The target was a fimbrial protein from Enterobacter cancerogenus.

Target sequence: MGEVVFPEMAAPDLMLRGQSARAKLVISLKDCSGPTLKNGLRVTFSGSEEQALPGFLALDSGSTASGFAIGLETLAGTQVMFNRPAGATFALNPGSNELILNAWLQTVSGTRVMPGTFIATATATFEYL

Starting antibody Fv, with each chain numbered sequentially: VH: QVQLQQSRAELARPGASVKMSCKASGYGSTKYFLQWVKQRPGQALEWIGYIVIKYGVTKNNQKFKDKATLTADKSSSTAYMQLSSLTSDDSAVYYCARTGKKDEYWGQGTTLTVSS VL: DIVLTQSPAILSVTPGDSVSLSCRASQSIYDFVHWYQQRSHESPRLLITYASNLQSGIPSRFSGNGSGTDFTLNINSVETEDFGMYFCQQILSYPYTFGGGTKLEIK

Predicted structure:
């Protein structure tokens, strides 16, 4: 289970920029082996989707911050949408692998960004191709 | 109904440690941010930090990083704060509070008295 | 850390008076300030969020205003139940600091 910690950003700065700096999500895989490694791995993400931003992860209801949602993208900058079958695809090597994605805070248009605490949670599902 | 029930008053000696509790009741209460606040007699409130019981996620005010340790037991829906290396400056009432977007609930407070 | 300075430290009034309590921040905190009431021997009670939003169950004689660095809590026609301590808190950035408080006491 991975954890992403976002650098602190004042709510007015996030509101002005529309997006936060990227924070890395690292998924570690151990003991990868077998003939399916050559075809790669698909990772899909599911969670509570933000109604105003299709494909973005909503903040958990215990959060006091508001006005933004969590985006996810590949290192190449391609968005990985939550609750979609496409997910992200990775090449695998025998043994240990690290799958790296970027996450960011995305503002909801027309909604003020309110400071506070926040958590968002998602489930990663892995499929050999 | 949301309730935060704090543990009973503590009397301790300098140099000791104490561990106080805050039991959160109510449906889904473990997913909320539970704040800890210190208040010395006749003085202002000081923010110590928070914990989310469900995930064990914490944040401490840097001022308290070596003084207060925040933990939780998810199965009992209880947050704990351990205060170490006690001095008379630690004598205070300690509150837990649950914050939400529209509401806030406070425990009744736990009084700590540190005396030689 | 953002410092909140409340004034006056003590405000002595007669029930029925209208009063204003000041909270000044060491830097702009926009409208990201909460106000609390604390009666003797009680836990704090949230009155106002985000400088001006009156909380459910709080009497309409309470109001808040201000932005930037200067904030005011107003109590129109103070009632005997209103005596106690009042604190402001900034929620712009950690640590979420409190002001030193204003004691509202009977004259």
């Amino acid at each position: 289970m991975g954890e992403v910690v976002f650098p602190e950003m004042a709510a007015p700065d996030l509101m002005l920029r529309g997006q936060s700096a990227r924070a890395k999500l690292v998924i570690s895989l151990k003991d990868c082996s077998g003939p399916t490694l050559k075809n790669g791995l698909r990772v899909t993400f599911s969670g509570s989707e933000e109604q105003a931003l299709p494909g973005f992860l909503a903040l958990d209801s215990g959060s006091t911050a508001s006005g933004f949602a969590i985006g996810l993208e590949t290192l190449a900058g391609t968005q990985v949408m939550f609750n979609r079958p496409a997910g992200a695809t990775f090449a695998l090597n025998p043994g240990s692998n690290e799958l790296i994605l970027n996450a960011w805070l995305q503002t909801v248009s027309g909604t003020r960004v309110m400071p506070g605490t926040f958590i968002a949670t998602a489930t990663a599902t892995f499929e050999y191709l | 109904q949301v309730q935060l029930q704090q543990s009973r008053a503590e009397l301790a000696r300098p140099g000791a440690s104490v561990k106080m509790s805050c039991k959160a009741s109510g449906y889904g209460s473990t997913k909320y941010f539970l704040q800890w606040v210190k208040q010395r007699p006749g003085q202002a409130l000081e923010w110590i930090g928070y914990i989310v019981i469900k995930y064990g996620v914490t944040k401490n005010n840097q001022k308290f990083k070596d003084k207060a340790t925040l933990t939780a037991d998810k199965s009992s829906s209880t947050a704990y704060m351990q205060l170490s290396s006690l001095t008379s400056d630690d004598s205070a009432v300690y509150y837990c509070a649950r914050t939400g977007k529209k509401d806030e609930y406070w425990g009744q407070g736990t009084t700590l008295t540190v005396s030689s | 850390d953002i410092v909140l300075t409340q004034s006056p430290a003590i405000l002595s009034v007669t029930p029925g008076d209208s009063v204003s309590l000041s909270c000044r921040a060491s830097q702009s905190i926009y409208d990201f300030v909460h106000w609390y009431q604390q009666r003797s021997h009680e836990s704090p009670r949230l009155l106002i969020t985000y400088a001006s939003n009156l909380q459910s169950g709080i009497p309409s004689r309470f109001s808040g205003n201000g932005s930037g660095t200067d904030f005011t809590l107003n109590i129109n026609s103070v009632e005997t139940e209103d005596f106690g301590m009042y604190f402001c808190q900034q929620i712009l950035s950690y640590p979420y600091t409190f002001g030193g408080g204003t004691k509202l006491e009977i004259k």

All structures and changes in binding described here were computed rather than measured.

The first mutant carried VL Y94M, in CDR-L3. It was predicted to perform better against the target than the starting design, and it became the incumbent, the design on which further replacements were made. The tyrosine had rested against target T117, whereas the methionine only grazed target E8 and T117. Elsewhere, VH K101 gained a hydrogen bond to the backbone of target S63. Since the methionine made so little contact, the benefit may have been indirect, with a flexible side chain letting neighboring loops settle.

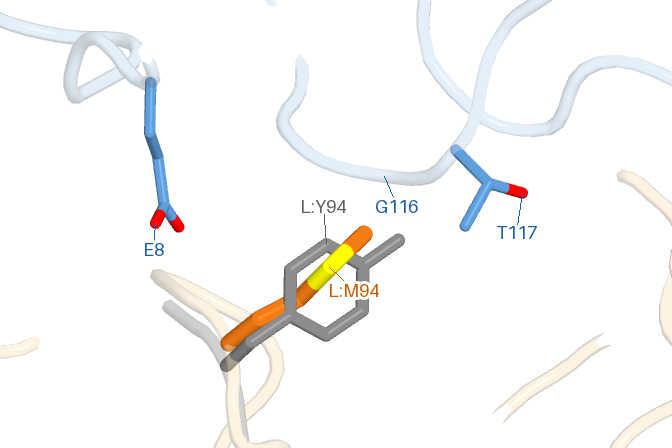
VL Y94M is shown with the old side chain in gray, the new one in orange, and target E8, G116 and T117 in blue. Dashes in these pictures mark polar contacts in a single prediction; only those that persist from model to model count as bonds in the text.

The next mutant combined VL Y30H + D31Y + I91R + S93T, in CDR-L1 and CDR-L3. The modeled complex suggested looser binding, and the incumbent was retained. VL Y31 lay against target R112 and hydrogen-bonded to it, but the aspartate's salt bridge was gone. None of the other new residues touched the target consistently, so VL position 30 no longer reached target P12. VL F32 also lost its packing with target P12 and R112, although VH Y50 gained a hydrogen bond to target E8. Losing the charge pair was a plausible cost, but no single replacement could be blamed.

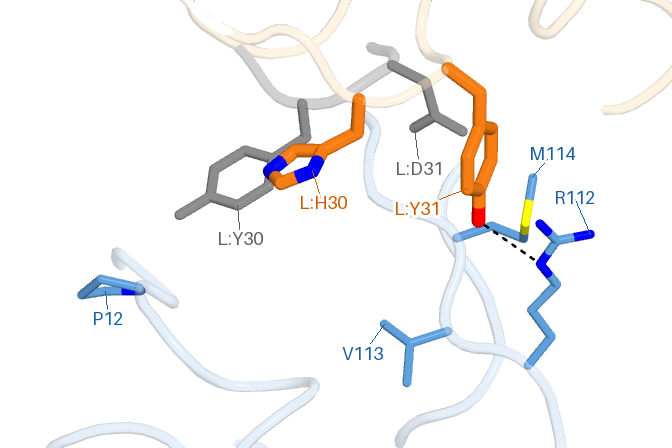
VL D31Y and Y30H are shown with target P12, R112, V113 and M114.

VH G100K, in CDR-H3, seemed to diminish predicted affinity and was set aside. Like the glycine, the lysine merely brushed target T64. Its neighbor VH K101, however, lost both its hydrogen bond to the target S63 backbone and its packing against target T64. Glycine permits backbone conformations that other residues resist, so adding a side chain may have reshaped the loop.

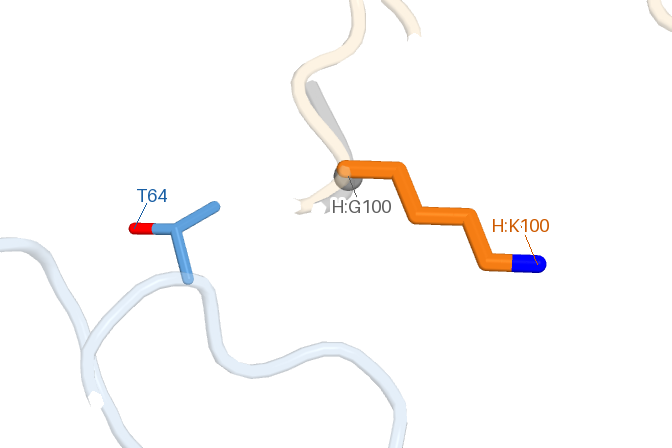
VH G100K is shown with target T64.

The same position was then changed by VH G100Y. In terms of computed binding, this was a step backward from the incumbent, and the glycine stayed. The tyrosine lay along target S61, G62 and S63 and hydrogen-bonded to the S61 backbone, yet VH K101 again lost its hold on target S63 and T64. Two very different side chains had thus caused the same loss next door. This suggested that the glycine served to position its neighbor, and that the tyrosine's new contacts were worth less than those it displaced.

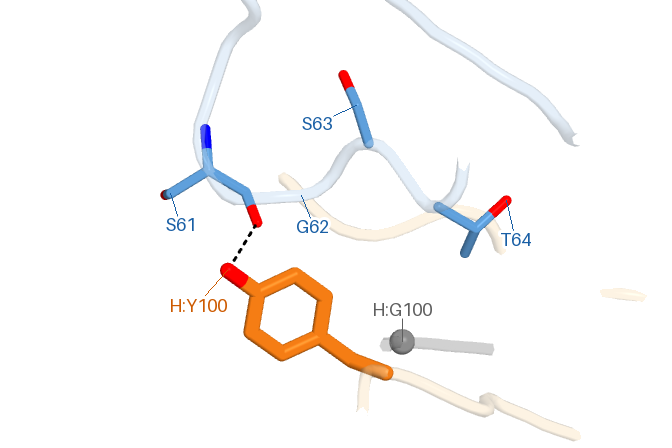
VH G100Y is shown with target S61, G62, S63 and T64.

Another mutant paired VH Y55F + VL L92V, in CDR-H2 and CDR-L3. It was predicted to perform worse against the target than the incumbent and was dropped. The phenylalanine preserved the tyrosine's packing against target I119 and T121, while the shorter valine gave up the leucine's faint contact with target P12 and P115. These small differences did not readily explain the result. VH Y55 had hydrogen-bonded to target D60 in the starting design, but that bond was not seen in the incumbent.

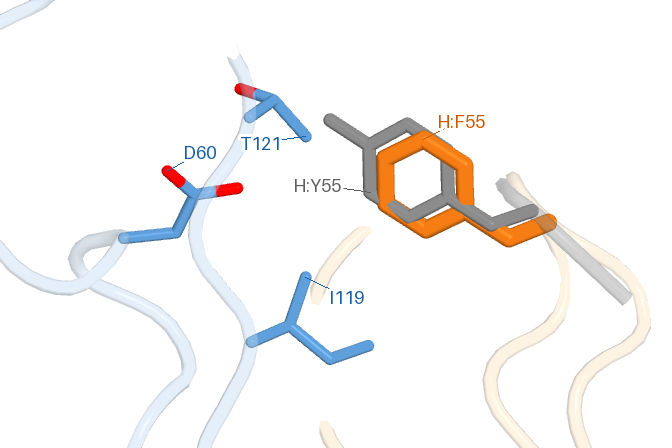
VH Y55F is shown with target D60, I119 and T121.

VH T99Y + VL D31E altered CDR-H3 and CDR-L1 together. The model indicated looser binding than the incumbent's, so the pair was not adopted. The glutamate maintained the salt bridge to target R112. VH T99 had lightly touched target G62 and T64, and the much larger tyrosine only skimmed T64. Meanwhile, VH K101 lost its hydrogen bond to the target S63 backbone, and VL F32 came away from target R112. This mutant alone could not show which replacement was responsible.

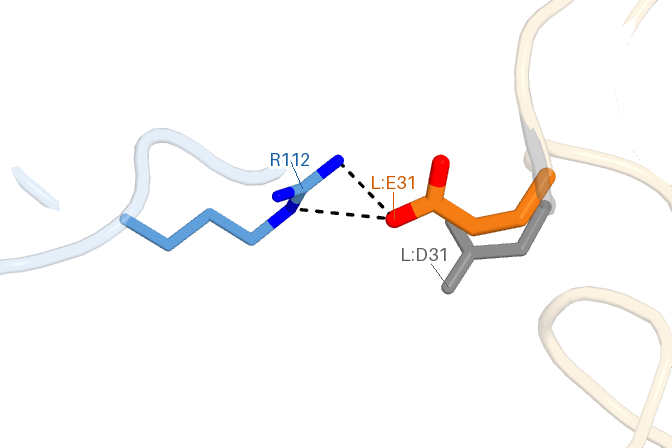
VL D31E, from the double mutant, is shown with target R112.

VL D31E was then made alone. It seemed to enhance predicted affinity, and this mutant became the incumbent. Glutamate offered target R112 the same charge as aspartate on a side chain one methylene longer, and the salt bridge persisted while the surrounding contacts shifted. VH Y55 gained packing with target V5, VL F32 with target M15, and VL I91 with target P115. In exchange, VL Y30 and F32 left target P12, and VH K101 lost its bond to the target S63 backbone.

The extra reach may have allowed a better fit against these nonpolar residues. The comparison also pointed to VH T99Y as the liability in the preceding pair, and showed that losing the bond to target S63 was not necessarily decisive.

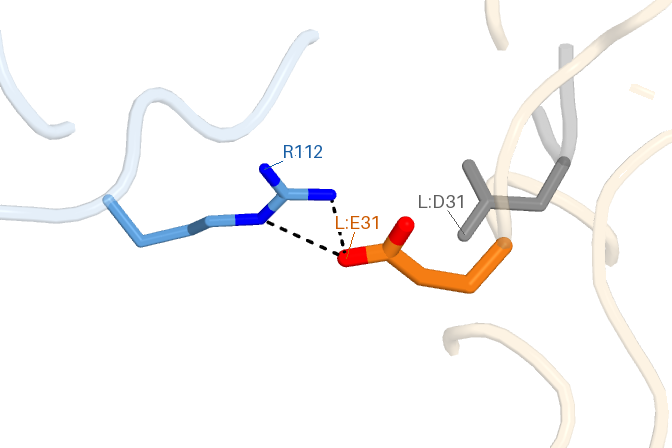
VL D31E, made alone, is shown with target R112.

The following mutant carried VH Y50R, in CDR-H2. For predicted binding, it was a large step backward from the incumbent and was discarded. The tyrosine had hydrogen-bonded to target E8 while lying against target T117. The arginine kept the T117 contact but formed neither a hydrogen bond nor a salt bridge with E8, despite its complementary charge. The recently gained packing at target V5, M15 and P115 also disappeared, as VL Y30 and L92 settled against target P12. The rigid ring probably placed its hydroxyl in a way that a flexible cation could not imitate.

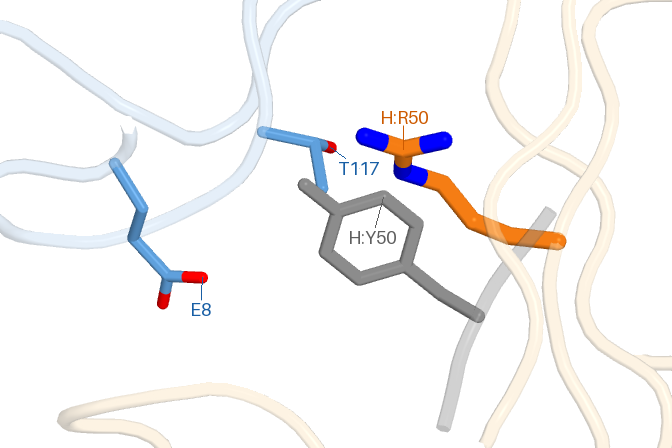
VH Y50R is shown with target E8 and T117.

The VL F32L mutant, altered in CDR-L1, was predicted to perform far worse than the incumbent and was not kept. The phenylalanine had spanned target M15, M114 and P115, of which the leucine reached only P115. VL I91 also lost target P115, and VH F33 lost target G62, although VH K101 regained its bond to the target S63 backbone. Hydrophobicity alone was apparently insufficient here, since methionine and proline side chains both fit well against a broad aromatic face.

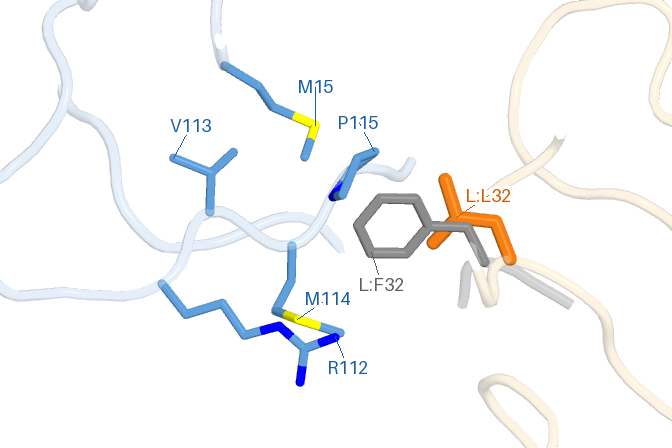
VL F32L is shown with target M15, R112, V113, M114 and P115.

VH Y32F removed a hydroxyl from CDR-H1. The modeled complex suggested that this loosened binding, and the incumbent stood. The tyrosine had sat against target G62, whereas the phenylalanine made no lasting contact with the target. No hydrogen bond to the target had been evident, so the hydroxyl may have supplied reach or helped to orient the ring.

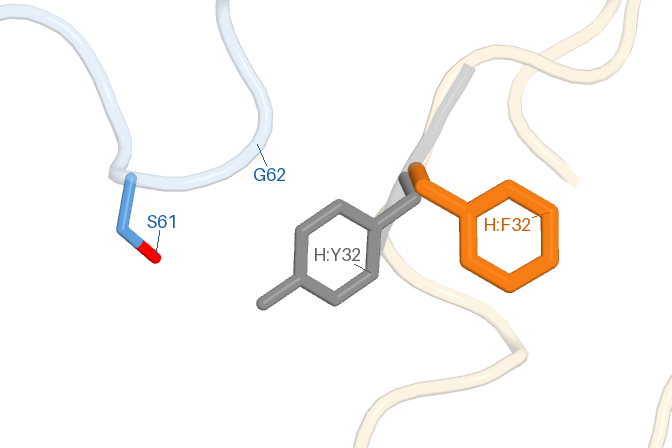
VH Y32F is shown with target S61 and G62.

A broader mutant combined VH K54R + VH K101R + VL Y30K + VL Y96K, in CDR-H2, CDR-H3, CDR-L1 and CDR-L3, respectively. The set appeared to raise computed affinity, and all four replacements entered the incumbent. VH R54 formed a salt bridge with target E3, which the lysine had scarcely reached. VH R101 kept the lysine's packing against target S63 and T64 and added hydrogen bonds to the backbone of target S63 and A65. The unchanged VH K59 also gained a salt bridge to target E8.

In VL, Y30 had leaned on target M15 and Y96 on target T117, and the lysines made only glancing contact with those residues. Arginine's long reach and multiple hydrogen-bond donors suit both carboxylates and backbone carbonyls, so the polar gains may have outweighed the lost packing. No replacement was tested separately, however, and the credit belonged to the set.

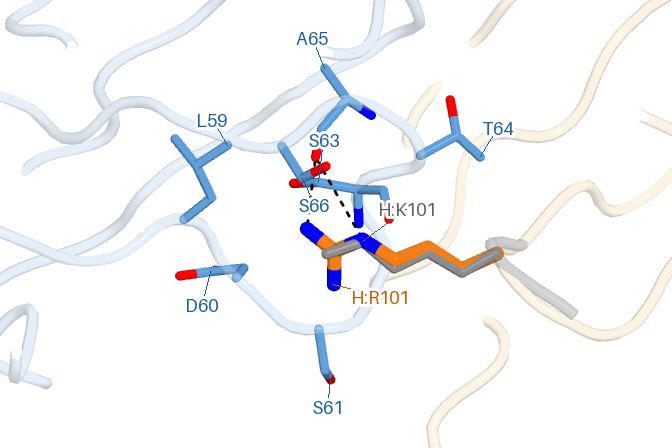
VH K101R is shown with target L59, D60, S61, S63, T64, A65 and S66.

Next came VH K59R + VL L92N, in CDR-H2 and CDR-L3. In terms of predicted binding, the pair was an improvement over the incumbent and was carried forward. The arginine preserved the salt bridge to target E8. The asparagine gave up the leucine's packing against target P115 and found no stable partner on the target, while VL Y50 gained a hydrogen bond to the backbone of that proline. Either better salt-bridge geometry or the new backbone bond could have contributed.

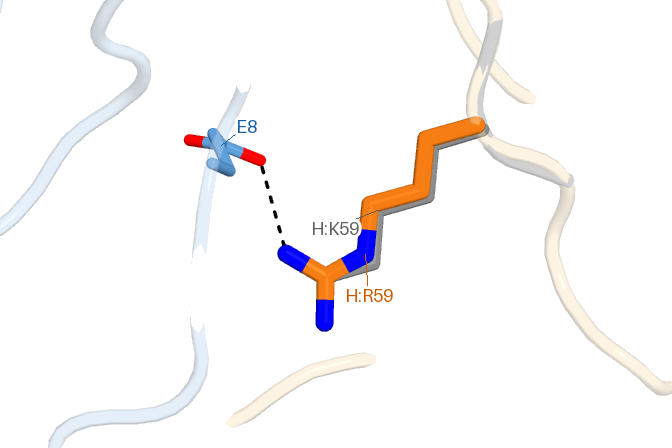
VH K59R is shown with target E8.

VH F33V + VH Y50N + VH R101L + VL F32L changed all three VH CDRs and CDR-L1. Modeling suggested far looser binding than the incumbent's, and the mutant was rejected. It could not be placed reliably on the target, so its contacts were unknown. In the incumbent, VH F33 had covered target G62, T117, F118 and I119, and VH Y50 had engaged target E8 and T117. VH R101 had bonded to the backbone of target S63 and A65, and VL F32 had rested on target M114 and P115. Removing three rings and a guanidinium group probably stripped away too much of the interface at once, in keeping with the earlier result for VL F32L alone.

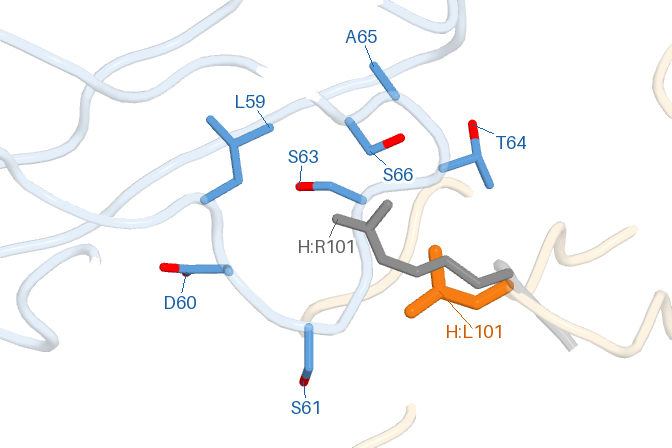
VH R101L is shown with target L59 to S61 and S63 to S66, with the mutant superimposed on the incumbent's pose.

VH Y32E + VH Y50L replaced tyrosines in CDR-H1 and CDR-H2. The prediction was for much looser binding, and the incumbent was again retained. No dependable binding arrangement emerged, leaving only the old contacts to interpret. Glutamate put a charge where a ring had met target G62, and the leucine side chain could not reproduce the hydrogen bond to target E8. The individual effects were unresolved, although each position had already proved sensitive to a different single replacement.

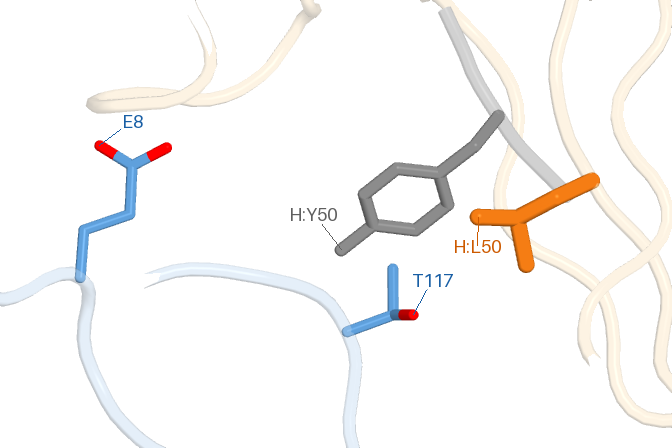
VH Y50L is shown with target E8 and T117.

The best design overall therefore carried VH K54R + K59R + K101R and VL Y30K + D31E + L92N + Y94M + Y96K. It was predicted to bind far better than the starting design, and its interface was modeled with confidence.

Final sequence: VH: QVQLQQSRAELARPGASVKMSCKASGYGSTKYFLQWVKQRPGQALEWIGYIVIRYGVTRNNQKFKDKATLTADKSSSTAYMQLSSLTSDDSAVYYCARTGRKDEYWGQGTTLTVSS VL: DIVLTQSPAILSVTPGDSVSLSCRASQSIKEFVHWYQQRSHESPRLLITYASNLQSGIPSRFSGNGSGTDFTLNINSVETEDFGMYFCQQINSMPKTFGGGTKLEIK

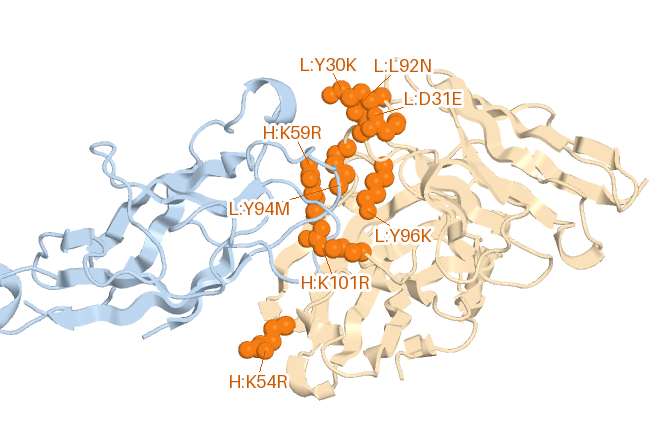
The whole final complex is shown with the target in pale blue, the binder in pale orange, and the side chains that differ from the start as orange spheres.

Taken together, the predictions favored an aromatic core: VH F33 over target G62 and T117 to I119, VH Y50 against target E8 and T117, and VL F32 on target M114 and P115. Around it, VH Y55 covered target E3, V5, I119 and T121, VH Y32 met target G62, and VL Y50 bonded to the target P115 backbone. Single replacements gave the clearest support for tyrosine at VH 32 and 50 and phenylalanine at VL 32.

The predictions also favored long charged side chains with well-placed partners. These were glutamate at VL 31 for target R112, arginines at VH 54 and 59 for target E3 and E8, and arginine at VH 101 for the backbone of target S63 and A65, though these arginines were introduced only in combinations. The changes to avoid, by the same predictions, were trading core rings for aliphatic or charged side chains, adding bulk at VH G100 and probably VH T99, and possibly removing the negative charge at VL 31.